Binder edits against arsenate reductase from Salibacter: a walk-through

The target is arsenate reductase from Salibacter, shown here as a sequence that may be only one domain of the protein.

Target sequence: MDRKTDNMSNSTTKQISLYLDPESNKGKQTLAYAQSEGLNIKAIDFTKTTLTPTQINRVLEGSGYEMRDLIDLSKLSEVKFPLEEASPQDWVKFLKANPCSLRFPIAFKDDKVVIVKTPMHLVDL

Starting binder, a minibinder of 72 residues: SEEKEELRELLREIRHSVFGILAPLFDILEEIEENNIDENSPKYKLAKKIIEQLNIGMDRFVEIVQKIRKLL

A model of the two together, with the target as the first chain:
């Protein structure tokens, strides 16, 4: 009869919007972890549905990330961007034009945003 | 019941242990893929094969965990 205490799902039933590449190892691993935890996930393939400008602002302004922590350098091979010469405005303009250059997966829950460097970061709320 | 709550906590601990091993393994294997320009190299092919086996095992683990949760 104590199953209801495990039903703290009211806080875990808040849906997490998880942007990932479902064909990538990191994407598959993150989905697997989320499923094993029973998290309420809406998985979004970022190659087909890009982040909105508002969401990009939340990533750039939220949680104290440094710009170099936000960028997947392996994604820059086709686009030259002068990393050491770029102003903050140059970075913002670049990422809004090239949202797939961000490090994925990225998780949004309410007002929180997390770059999922390991799947267990999803439990940070 | 307290017995079921204890089992749920053990299940949580198992998930964290398994994914704590999987995460760095995938990171290392991705590094091998990124540093290999020859898709025919034995190292690249071995990394791909290991990744495939890890994904199969991971999917099976998730399935088992979800079945256990339904019994609790």
């Amino acid at each position: 009869m104590d199953r209801k205490t495990d039903n703290m799902s009211n806080s875990t039933t808040k849906q997490i919007s998880l942007y990932l590449d479902p064909e990538s190892n990191k994407g598959k691993q993150t989905l697997a972890y989320a499923q094993s935890e029973g998290l309420n996930i809406k998985a979004i393939d970022f190659t087909k549905t890009t982040l909105t400008p508002t969401q990009i602002n939340r990533v750039l302004e939220g949680s104290g990330y440094e710009m170099r922590d936000l960028i997947d350098l392996s994604k820059l091979s086709e686009v030259k961007f002068p990393l050491e010469e770029a102003s903050p405005q140059d970075w913002v303009k670049f990422l809004k034009a090239n949202p797939c250059s961000l490090r994925f997966p990225i998780a949004f829950k309410d007002d929180k945003v997390v770059i999922v460097k390991t799947p267990m970061h999803l439990v940070d709320l | 019941s307290e017995e079921k709550e204890e089992l749920r906590e053990l299940l949580r601990e198992i998930r964290h242990s398994v994914f704590g091993i999987l995460a760095p393994l995938f990171d290392i294997l991705e590094e091998i893929e990124e540093n290999n320009i020859d898709e025919n190299s034995p190292k690249y092919k071995l990394a791909k094969k290991i990744i495939e086996q890890l994904n199969i095992g991971m999917d099976r683990f998730v399935e088992i965990v979800q079945k256990i949760r339904k019994l609790l």

Every structure and every binding effect below is computed rather than measured, and any of them could be wrong.

Following D27E, E30L and V62I, this binder is predicted to bind the target less tightly than the template, meaning the best design so far, which here is the starting sequence. D27 and E30 sit on the binder's helix 1, V62 on helix 2. D27E keeps a negative charge, V62I keeps an oily side chain, and E30L trades charge for oil. The model does not settle on how either binder docks, so no contacts are available to explain the drop. The template stays as it was.

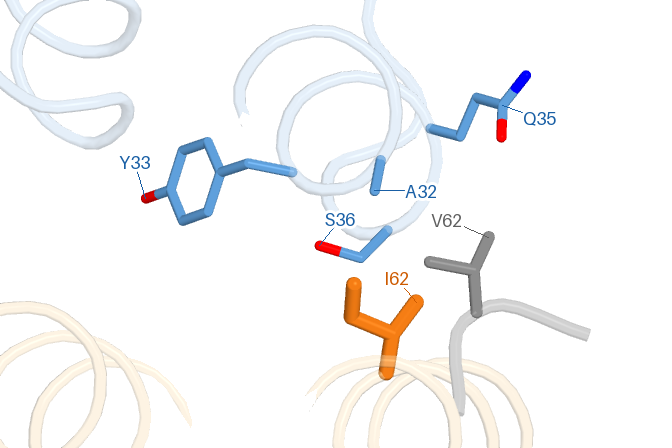
Close-up of V62I, with the old side chain gray, the new one orange, and the target's A32, Y33, Q35 and S36 blue. Each close-up shows one of several predicted models, with close polar atoms joined by dashes; the text counts only contacts that most of the models share.

Predicted affinity after S1Y, R15H and N55W stands below that of the template. S1 lies in the loop ahead of helix 1, R15 is on helix 1 and N55 on helix 2. Two of these edits bring in large aromatic rings, and R15H replaces a long charged side chain with a smaller ring. The docking is again unresolved before and after, so the contacts cannot say which edit matters. None is kept.

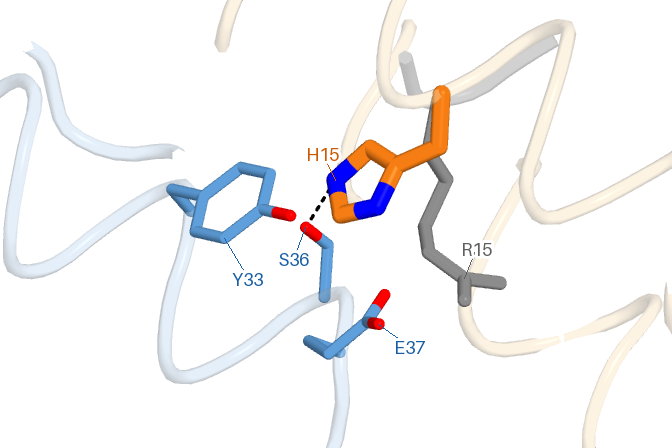
Close-up of R15H, with the target's Y33, S36 and E37.

On this prediction, E5G, E30R and I51P would make binding weaker. The first two edits are on helix 1, the third on helix 2. E30R reverses a charge, while glycine and proline both tend to destabilize helices. A disturbed helix 2 at P51 is one plausible reason for the loss, but with no reliable docked structure on either side it remains an inference. The starting sequence is still the template.

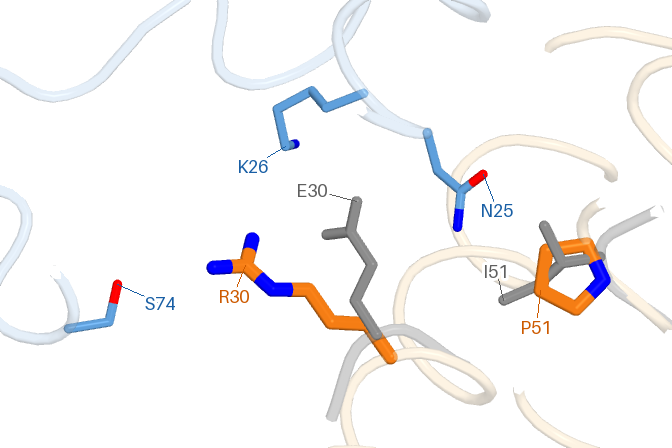
Close-up of E30R and I51P, with the target's N25, K26 and S74.

Against the target, the R8F, L22K and L71F form is predicted to perform worse than the template. R8F, on helix 1, gives up a positive charge for an aromatic ring; L22K, on the same helix, puts a charge where an oily side chain was; L71F, near the end of helix 2, exchanges one oily side chain for a bulkier one. No trustworthy contacts exist for either form, so the cause stays open. All three edits are dropped.

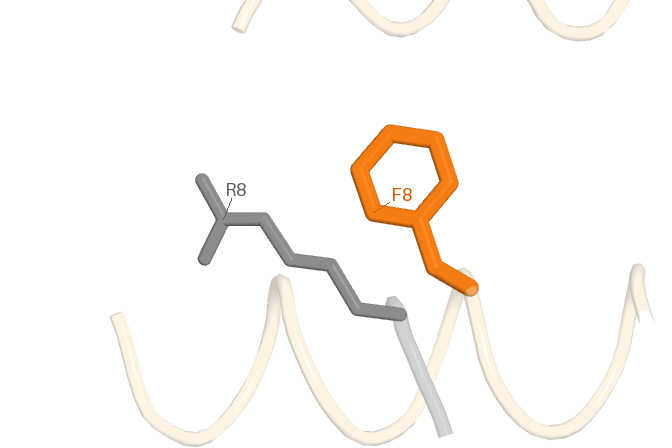
Close-up of R8F, with the old binder laid onto the new pose; no target residue is close enough to be drawn.

Predicted affinity of the binder for the target following R15I, H16N and V62T, with the template as reference, increases by a large margin. The docked pose is now clear. On helix 1, I15 packs against the target's Y33, S36 and E37, and N16 hydrogen-bonds to Y33. On helix 2, T62 packs against Q35 and hydrogen-bonds to S36. The template offers no dependable contacts for comparison, but an uncharged, oily side chain at position 15 probably suits the ring of Y33 better than arginine does. The three edits arrive together, so none can claim the gain alone. All three are carried forward in the new template.

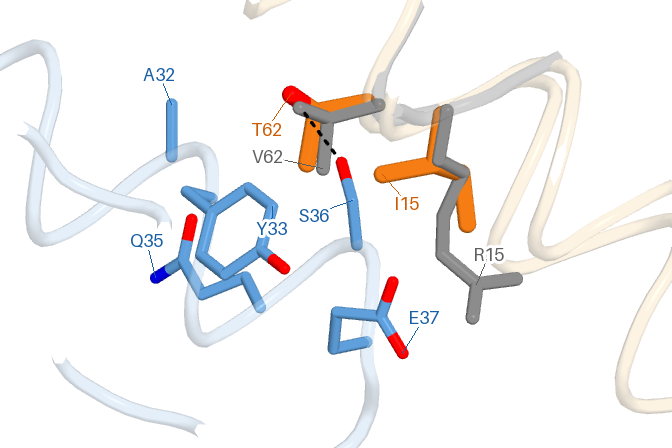
Close-up of R15I and V62T, with the target's A32, Y33, Q35, S36 and E37.

The model says A23L, I51M and N55L leave the interface with the target about as strong as it was. In the template, A23 on helix 1 only grazes Q29, T118 and P119, while I51 and N55 on helix 2 have glancing contacts at N25, the latter also at K28. The larger side chains do more: L23 packs on Q29 and P119, M51 on N25, L55 on K28, and the binder's N16 gains a hydrogen bond to E37. In exchange, F26 no longer packs on N25, and E30 loses both its hydrogen bond to N25 and its packing there. Gains and losses may simply cancel. The template is unchanged.

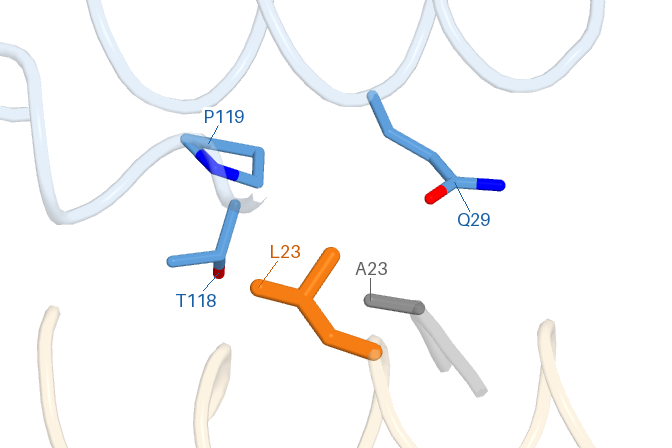
Close-up of A23L, with the target's Q29, T118 and P119.

Following R12H, F26Q and N55M, this binder is predicted to bind the target more tightly than the template. On helix 1, R12 merely brushes E37, whereas H12 packs on it and hydrogen-bonds to it. F26 packs on N25 and Q29; Q26 keeps both contacts and adds a hydrogen bond to N25, which a phenylalanine side chain cannot make. On helix 2, N55 grazes N25 and K28, while M55 packs on both and on Q29. The binder's F19 also gains packing on Q29 and A23 on P119, though E30 loses its contacts with N25. The credit is shared, and all three edits join the template.

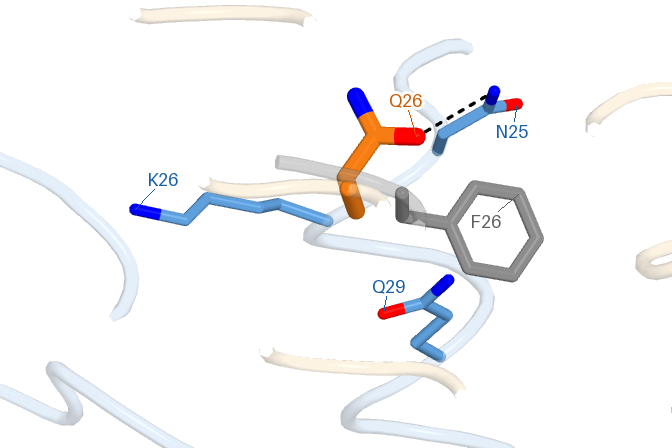
Close-up of F26Q, with the target's N25, K26 and Q29.

Predicted affinity after F19Y, M58L and Q66K stands far below that of the template. In the template, F19 on helix 1 packs on the target's Q29, A32 and Y33. On helix 2, M58 packs on K28, Q29 and A32, and Q66 packs on Q35. In the variant the model loses its grip on the docking altogether, so no replacement contacts can be read. F19Y adds a polar hydroxyl to a side chain that is packed against the target, which may be part of the cost. The template stands.

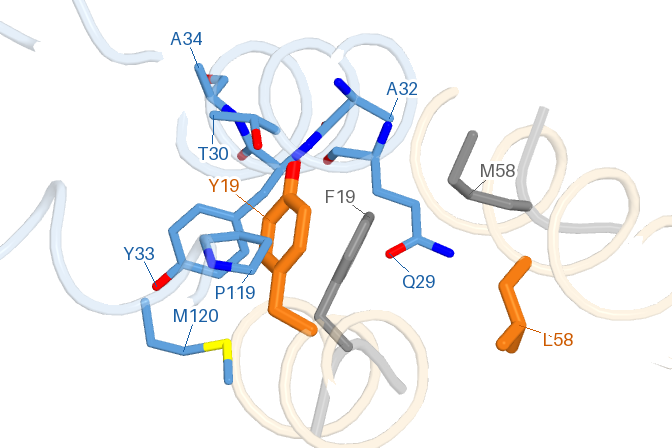
Close-up of F19Y and M58L, with the variant laid onto the earlier design's pose, and the target's Q29, T30, A32, Y33, A34, P119 and M120.

On this prediction, H12N, A23S and Q66N would make binding much weaker. H12 gives up its packing and hydrogen bond at E37, and N12 finds no lasting partner. A23 packs on P119, but S23 packs on K93; Q66 packs on Q35, but N66 packs on T49 and hydrogen-bonds to the backbone of T50. These new partners belong to a different pose: the binder has moved on the target. Shorter or more polar side chains may hold the original site less firmly, though which edit tips the balance is unknown. None is kept.

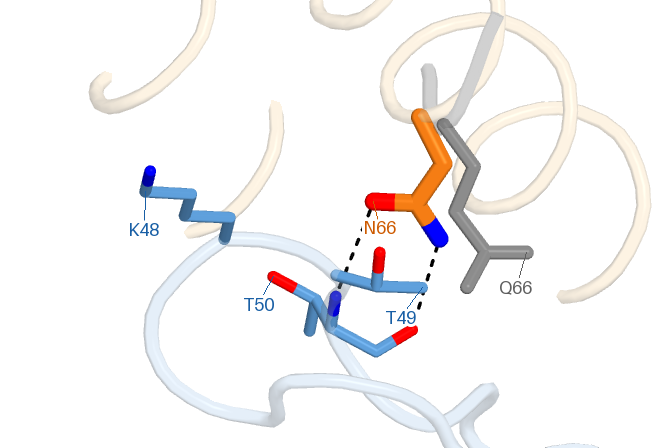
Close-up of Q66N, with the old binder laid onto the new pose, and the target's K48, T49 and T50.

Against the target, the L22Q, Q26Y and E30Q form is predicted to perform far worse than the template. All three positions are on helix 1. L22 has only a slight touch on Q29. Q26 packs on N25 and Q29 and hydrogen-bonds to N25, and E30 packs on K26 and forms a salt bridge with it. The variant has no dependable pose. Glutamine at position 30 is neutral, so it cannot keep that salt bridge, a likely contributor to the fall. The template is retained.

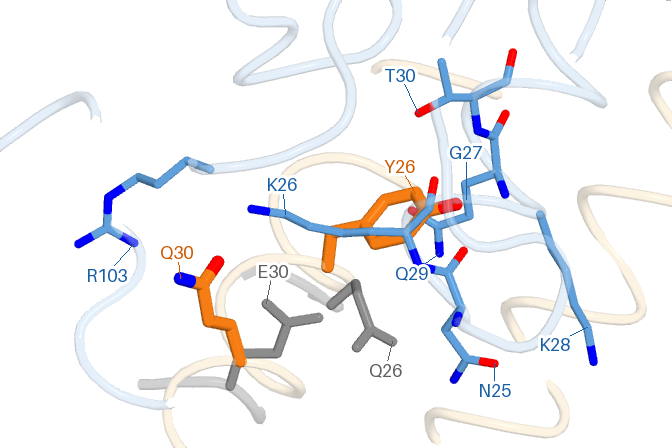
Close-up of Q26Y and E30Q, with the variant laid onto the earlier design's pose, and the target's N25, K26, G27, K28, Q29, T30 and R103.

Predicted affinity of the binder for the target following F19V, D27E and R69H, with the template as reference, decreases sharply. F19 packs on Q29, A32 and Y33; D27, also on helix 1, forms a salt bridge with K26; R69 on helix 2 packs on E37 and G38 and hydrogen-bonds to the backbone of S36. The docking is lost in the variant. Valine is much smaller than phenylalanine and probably fills less of the space against the target. D27E keeps its charge, so it is harder to fault on chemistry alone. The edits are set aside.

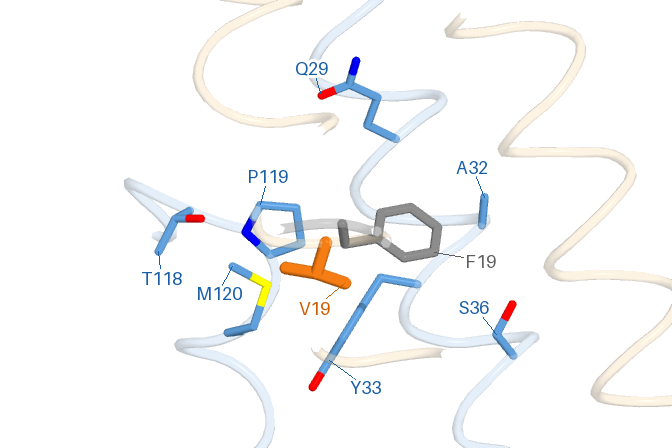
Close-up of F19V, with the variant laid onto the earlier design's pose, and the target's Q29, A32, Y33, S36, T118, P119 and M120.

The model says N16E, G20A and A23V greatly weaken the interface with the target. All three are on helix 1. E16 keeps the hydrogen bond to Y33 and packs on it, but its negative charge now sits close to the target's E37, and that repulsion is a probable cost. G20 and A20 both just skim M120, and V23 adds packing on Q29 to that on P119. Elsewhere, H12 stops packing on E37, M55 stops packing on Q29, and Q26 trades its hydrogen bond to N25 for ones to Q29 and the backbone of N25. So much contact survives that the size of the drop is not fully explained. The template holds.

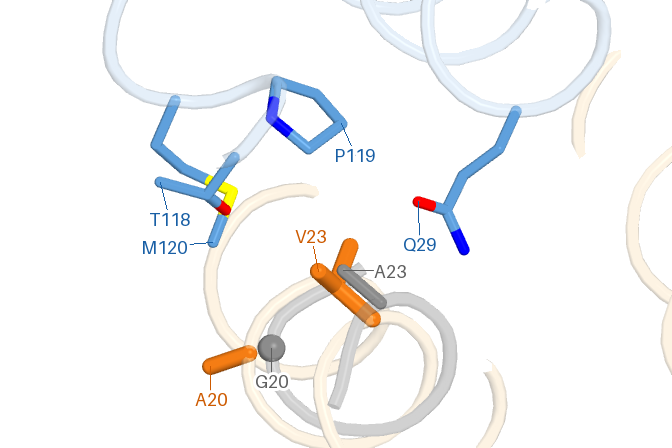
Close-up of A23V and G20A, with the target's Q29, T118, P119 and M120.

Following Q26P, V65M and R69M, this binder is predicted to bind the target far less tightly than the template. Q26, on helix 1, packs on N25 and Q29 and hydrogen-bonds to N25. On helix 2, V65 packs on S36, and R69 reaches the backbone of S36 while packing on E37 and G38. No reliable pose remains after the edits. Proline within helix 1 likely disturbs the helix that carries much of the contact, but the other two edits may also contribute. Nothing is carried over.

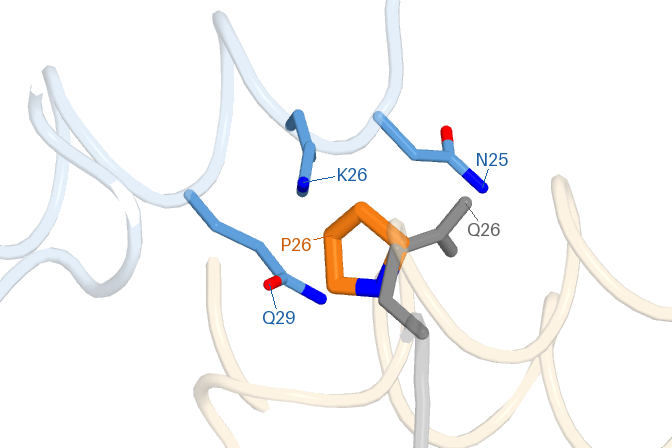
Close-up of Q26P, with the variant laid onto the earlier design's pose, and the target's N25, K26 and Q29.

Predicted affinity after L22Y, A23L and R69S stands far below that of the template. L22 has slight contact with Q29, A23 packs on P119, and R69 holds the backbone of S36 and packs on E37 and G38. The variant's docking is unresolved. Serine is short and uncharged, so it probably cannot replace arginine's reach at position 69. A23L also appears in an earlier variant that comes out level, although against a different template. The current template continues.

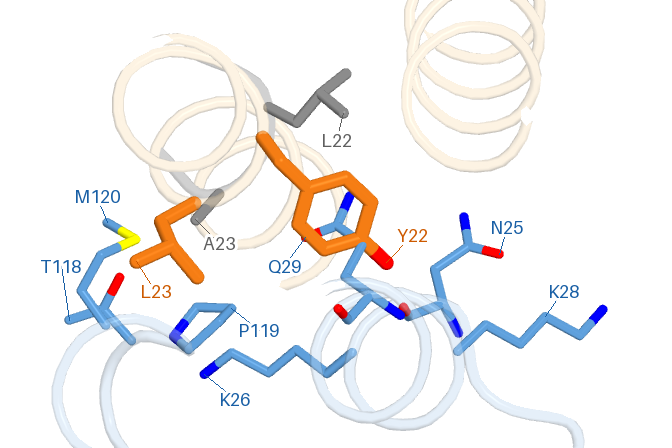
Close-up of A23L and L22Y, with the variant laid onto the earlier design's pose, and the target's N25, K26, K28, Q29, T118, P119 and M120.

On this prediction, F19Y, A23V and D27V would make binding much weaker. These helix 1 positions contribute packing on Q29, A32 and Y33 (F19), packing on P119 (A23) and a salt bridge with K26 (D27). The model finds no trustworthy pose for the variant. Valine has no charge, so the bond from position 27 to K26 cannot survive, which may account for part of the loss. The template is not replaced.

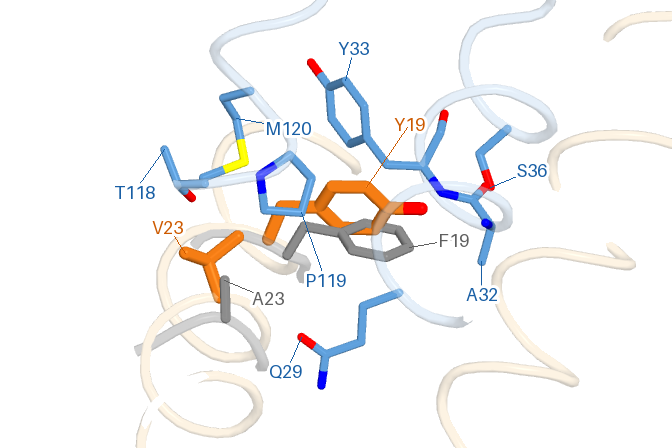
Close-up of F19Y and A23V, with the variant laid onto the earlier design's pose, and the target's Q29, A32, Y33, S36, T118, P119 and M120.

Against the target, the L22D, E30D and M55Q form is predicted to perform far worse than the template. On helix 1, L22 lightly touches Q29 and E30 pairs with K26. On helix 2, M55 packs on N25, K28 and Q29. Here too the docking dissolves. E30D keeps the charge on a shorter side chain, whereas L22D and M55Q both replace oily side chains with polar ones, a plausible source of the loss. All three are discarded.

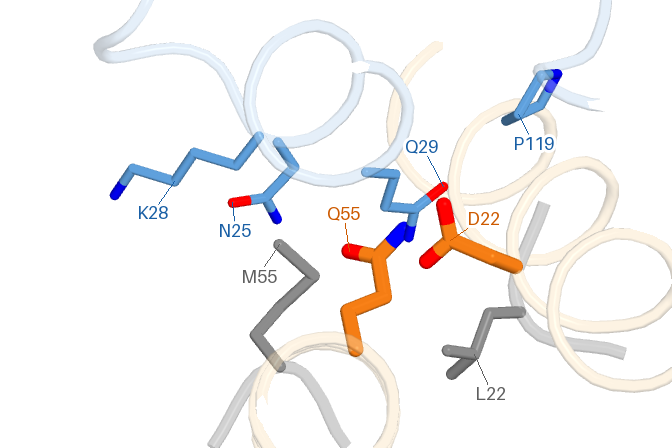
Close-up of M55Q and L22D, with the variant laid onto the earlier design's pose, and the target's N25, K28, Q29 and P119.

Predicted affinity of the binder for the target following H12F, N16V and M55E, with the template as reference, decreases by a wide margin. H12 packs on and hydrogen-bonds to E37, N16 hydrogen-bonds to Y33, and M55 packs on N25, K28 and Q29. The variant gives no dependable pose. Neither phenylalanine nor valine has a side chain that can hydrogen-bond, so the links from positions 12 and 16 probably go. The template remains.

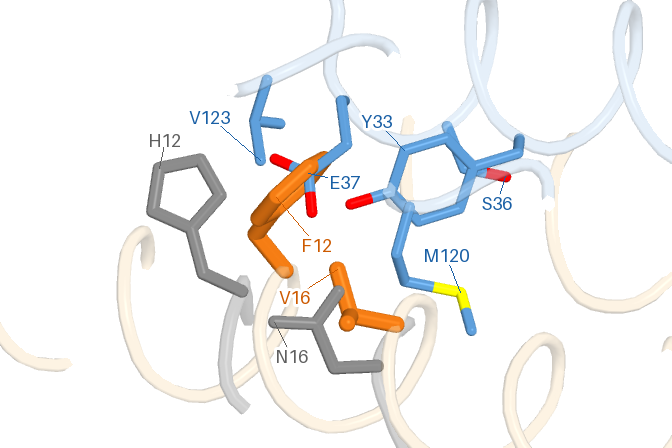
Close-up of H12F and N16V, with the variant laid onto the earlier design's pose, and the target's Y33, S36, E37, M120 and V123.

The model says Q26I, E30F and I51L weaken the interface with the target. I26 still packs on Q29 but loses N25, and F30 only grazes N25 where E30 had a salt bridge with K26. At position 51 on helix 2, a glancing touch on N25 disappears. D27 gains a hydrogen bond to Q29, while F19 and M55 both stop packing on that residue. Losing the charge that pairs with K26 is a likely part of the cost. The template is kept.

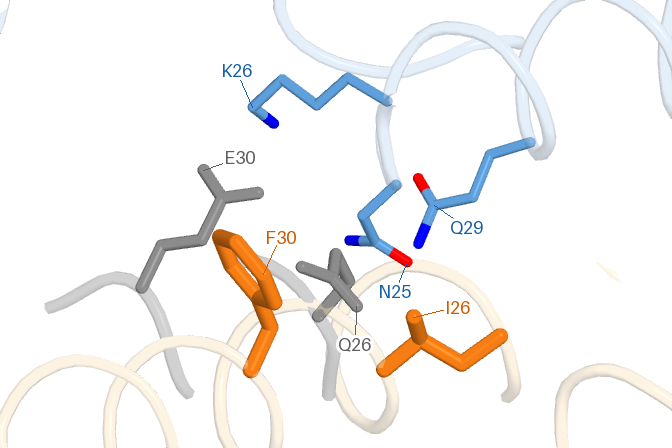
Close-up of Q26I and E30F, with the target's N25, K26 and Q29.

Following I15V, G20D and A23E, this binder is predicted to bind the target less tightly than the template. V15 packs on the same Y33, S36 and E37 as I15, and position 20 still only skims M120. A23 packs on P119, but E23 packs on Q29 instead. E30 gains a hydrogen bond to N25, while Q26 loses its own to N25 and M55 loses its packing on Q29. Exchanging small, oily alanine for charged glutamate probably suits P119 poorly. The edits are not adopted.

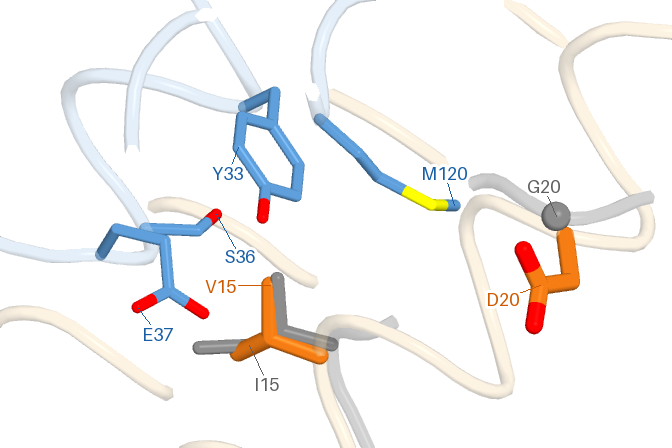
Close-up of I15V and G20D, with the target's Y33, S36, E37 and M120.

The overall best is therefore the template carrying R12H, R15I, H16N, F26Q, N55M and V62T, predicted to bind far more tightly than the starting sequence.

Final binder sequence: SEEKEELRELLHEIINSVFGILAPLQDILEEIEENNIDENSPKYKLAKKIIEQLMIGMDRFTEIVQKIRKLL

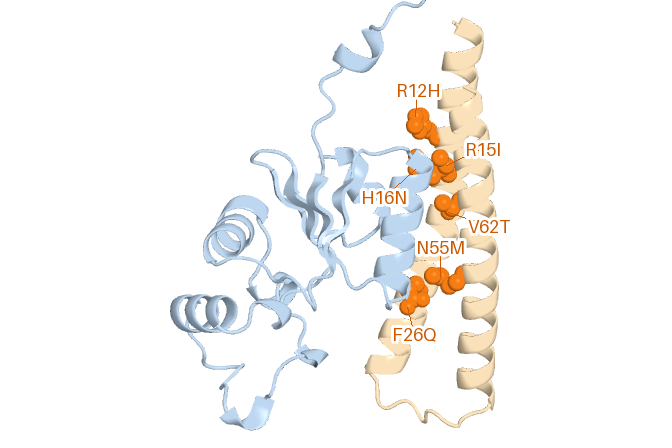
The whole final complex, with the target pale blue, the binder pale orange, and the side chains that differ from the start as orange spheres.

What the predictions favor is a two-helix binder lying along the target's stretch from N25 to G38, with a further touch at P119. Around Q29, A32 and Y33 they favor oily side chains: F19, M55 and M58, with I15 packing on Y33, S36 and E37. Toward K26 they favor negative charge, from D27 and E30. Polar side chains serve best where they have a partner: Q26 at N25, N16 at Y33, H12 at E37 and T62 at S36. R69 reaches the backbone of S36, V65 and Q66 pack nearby, and small A23 sits against P119.

The predictions advise against altering F19, giving up the charge at E30, adding a negative charge near E37, making position 55 polar, or placing proline within either helix. Every variant carries three edits, so these lessons describe positions that keep losing in company, not effects proven one at a time.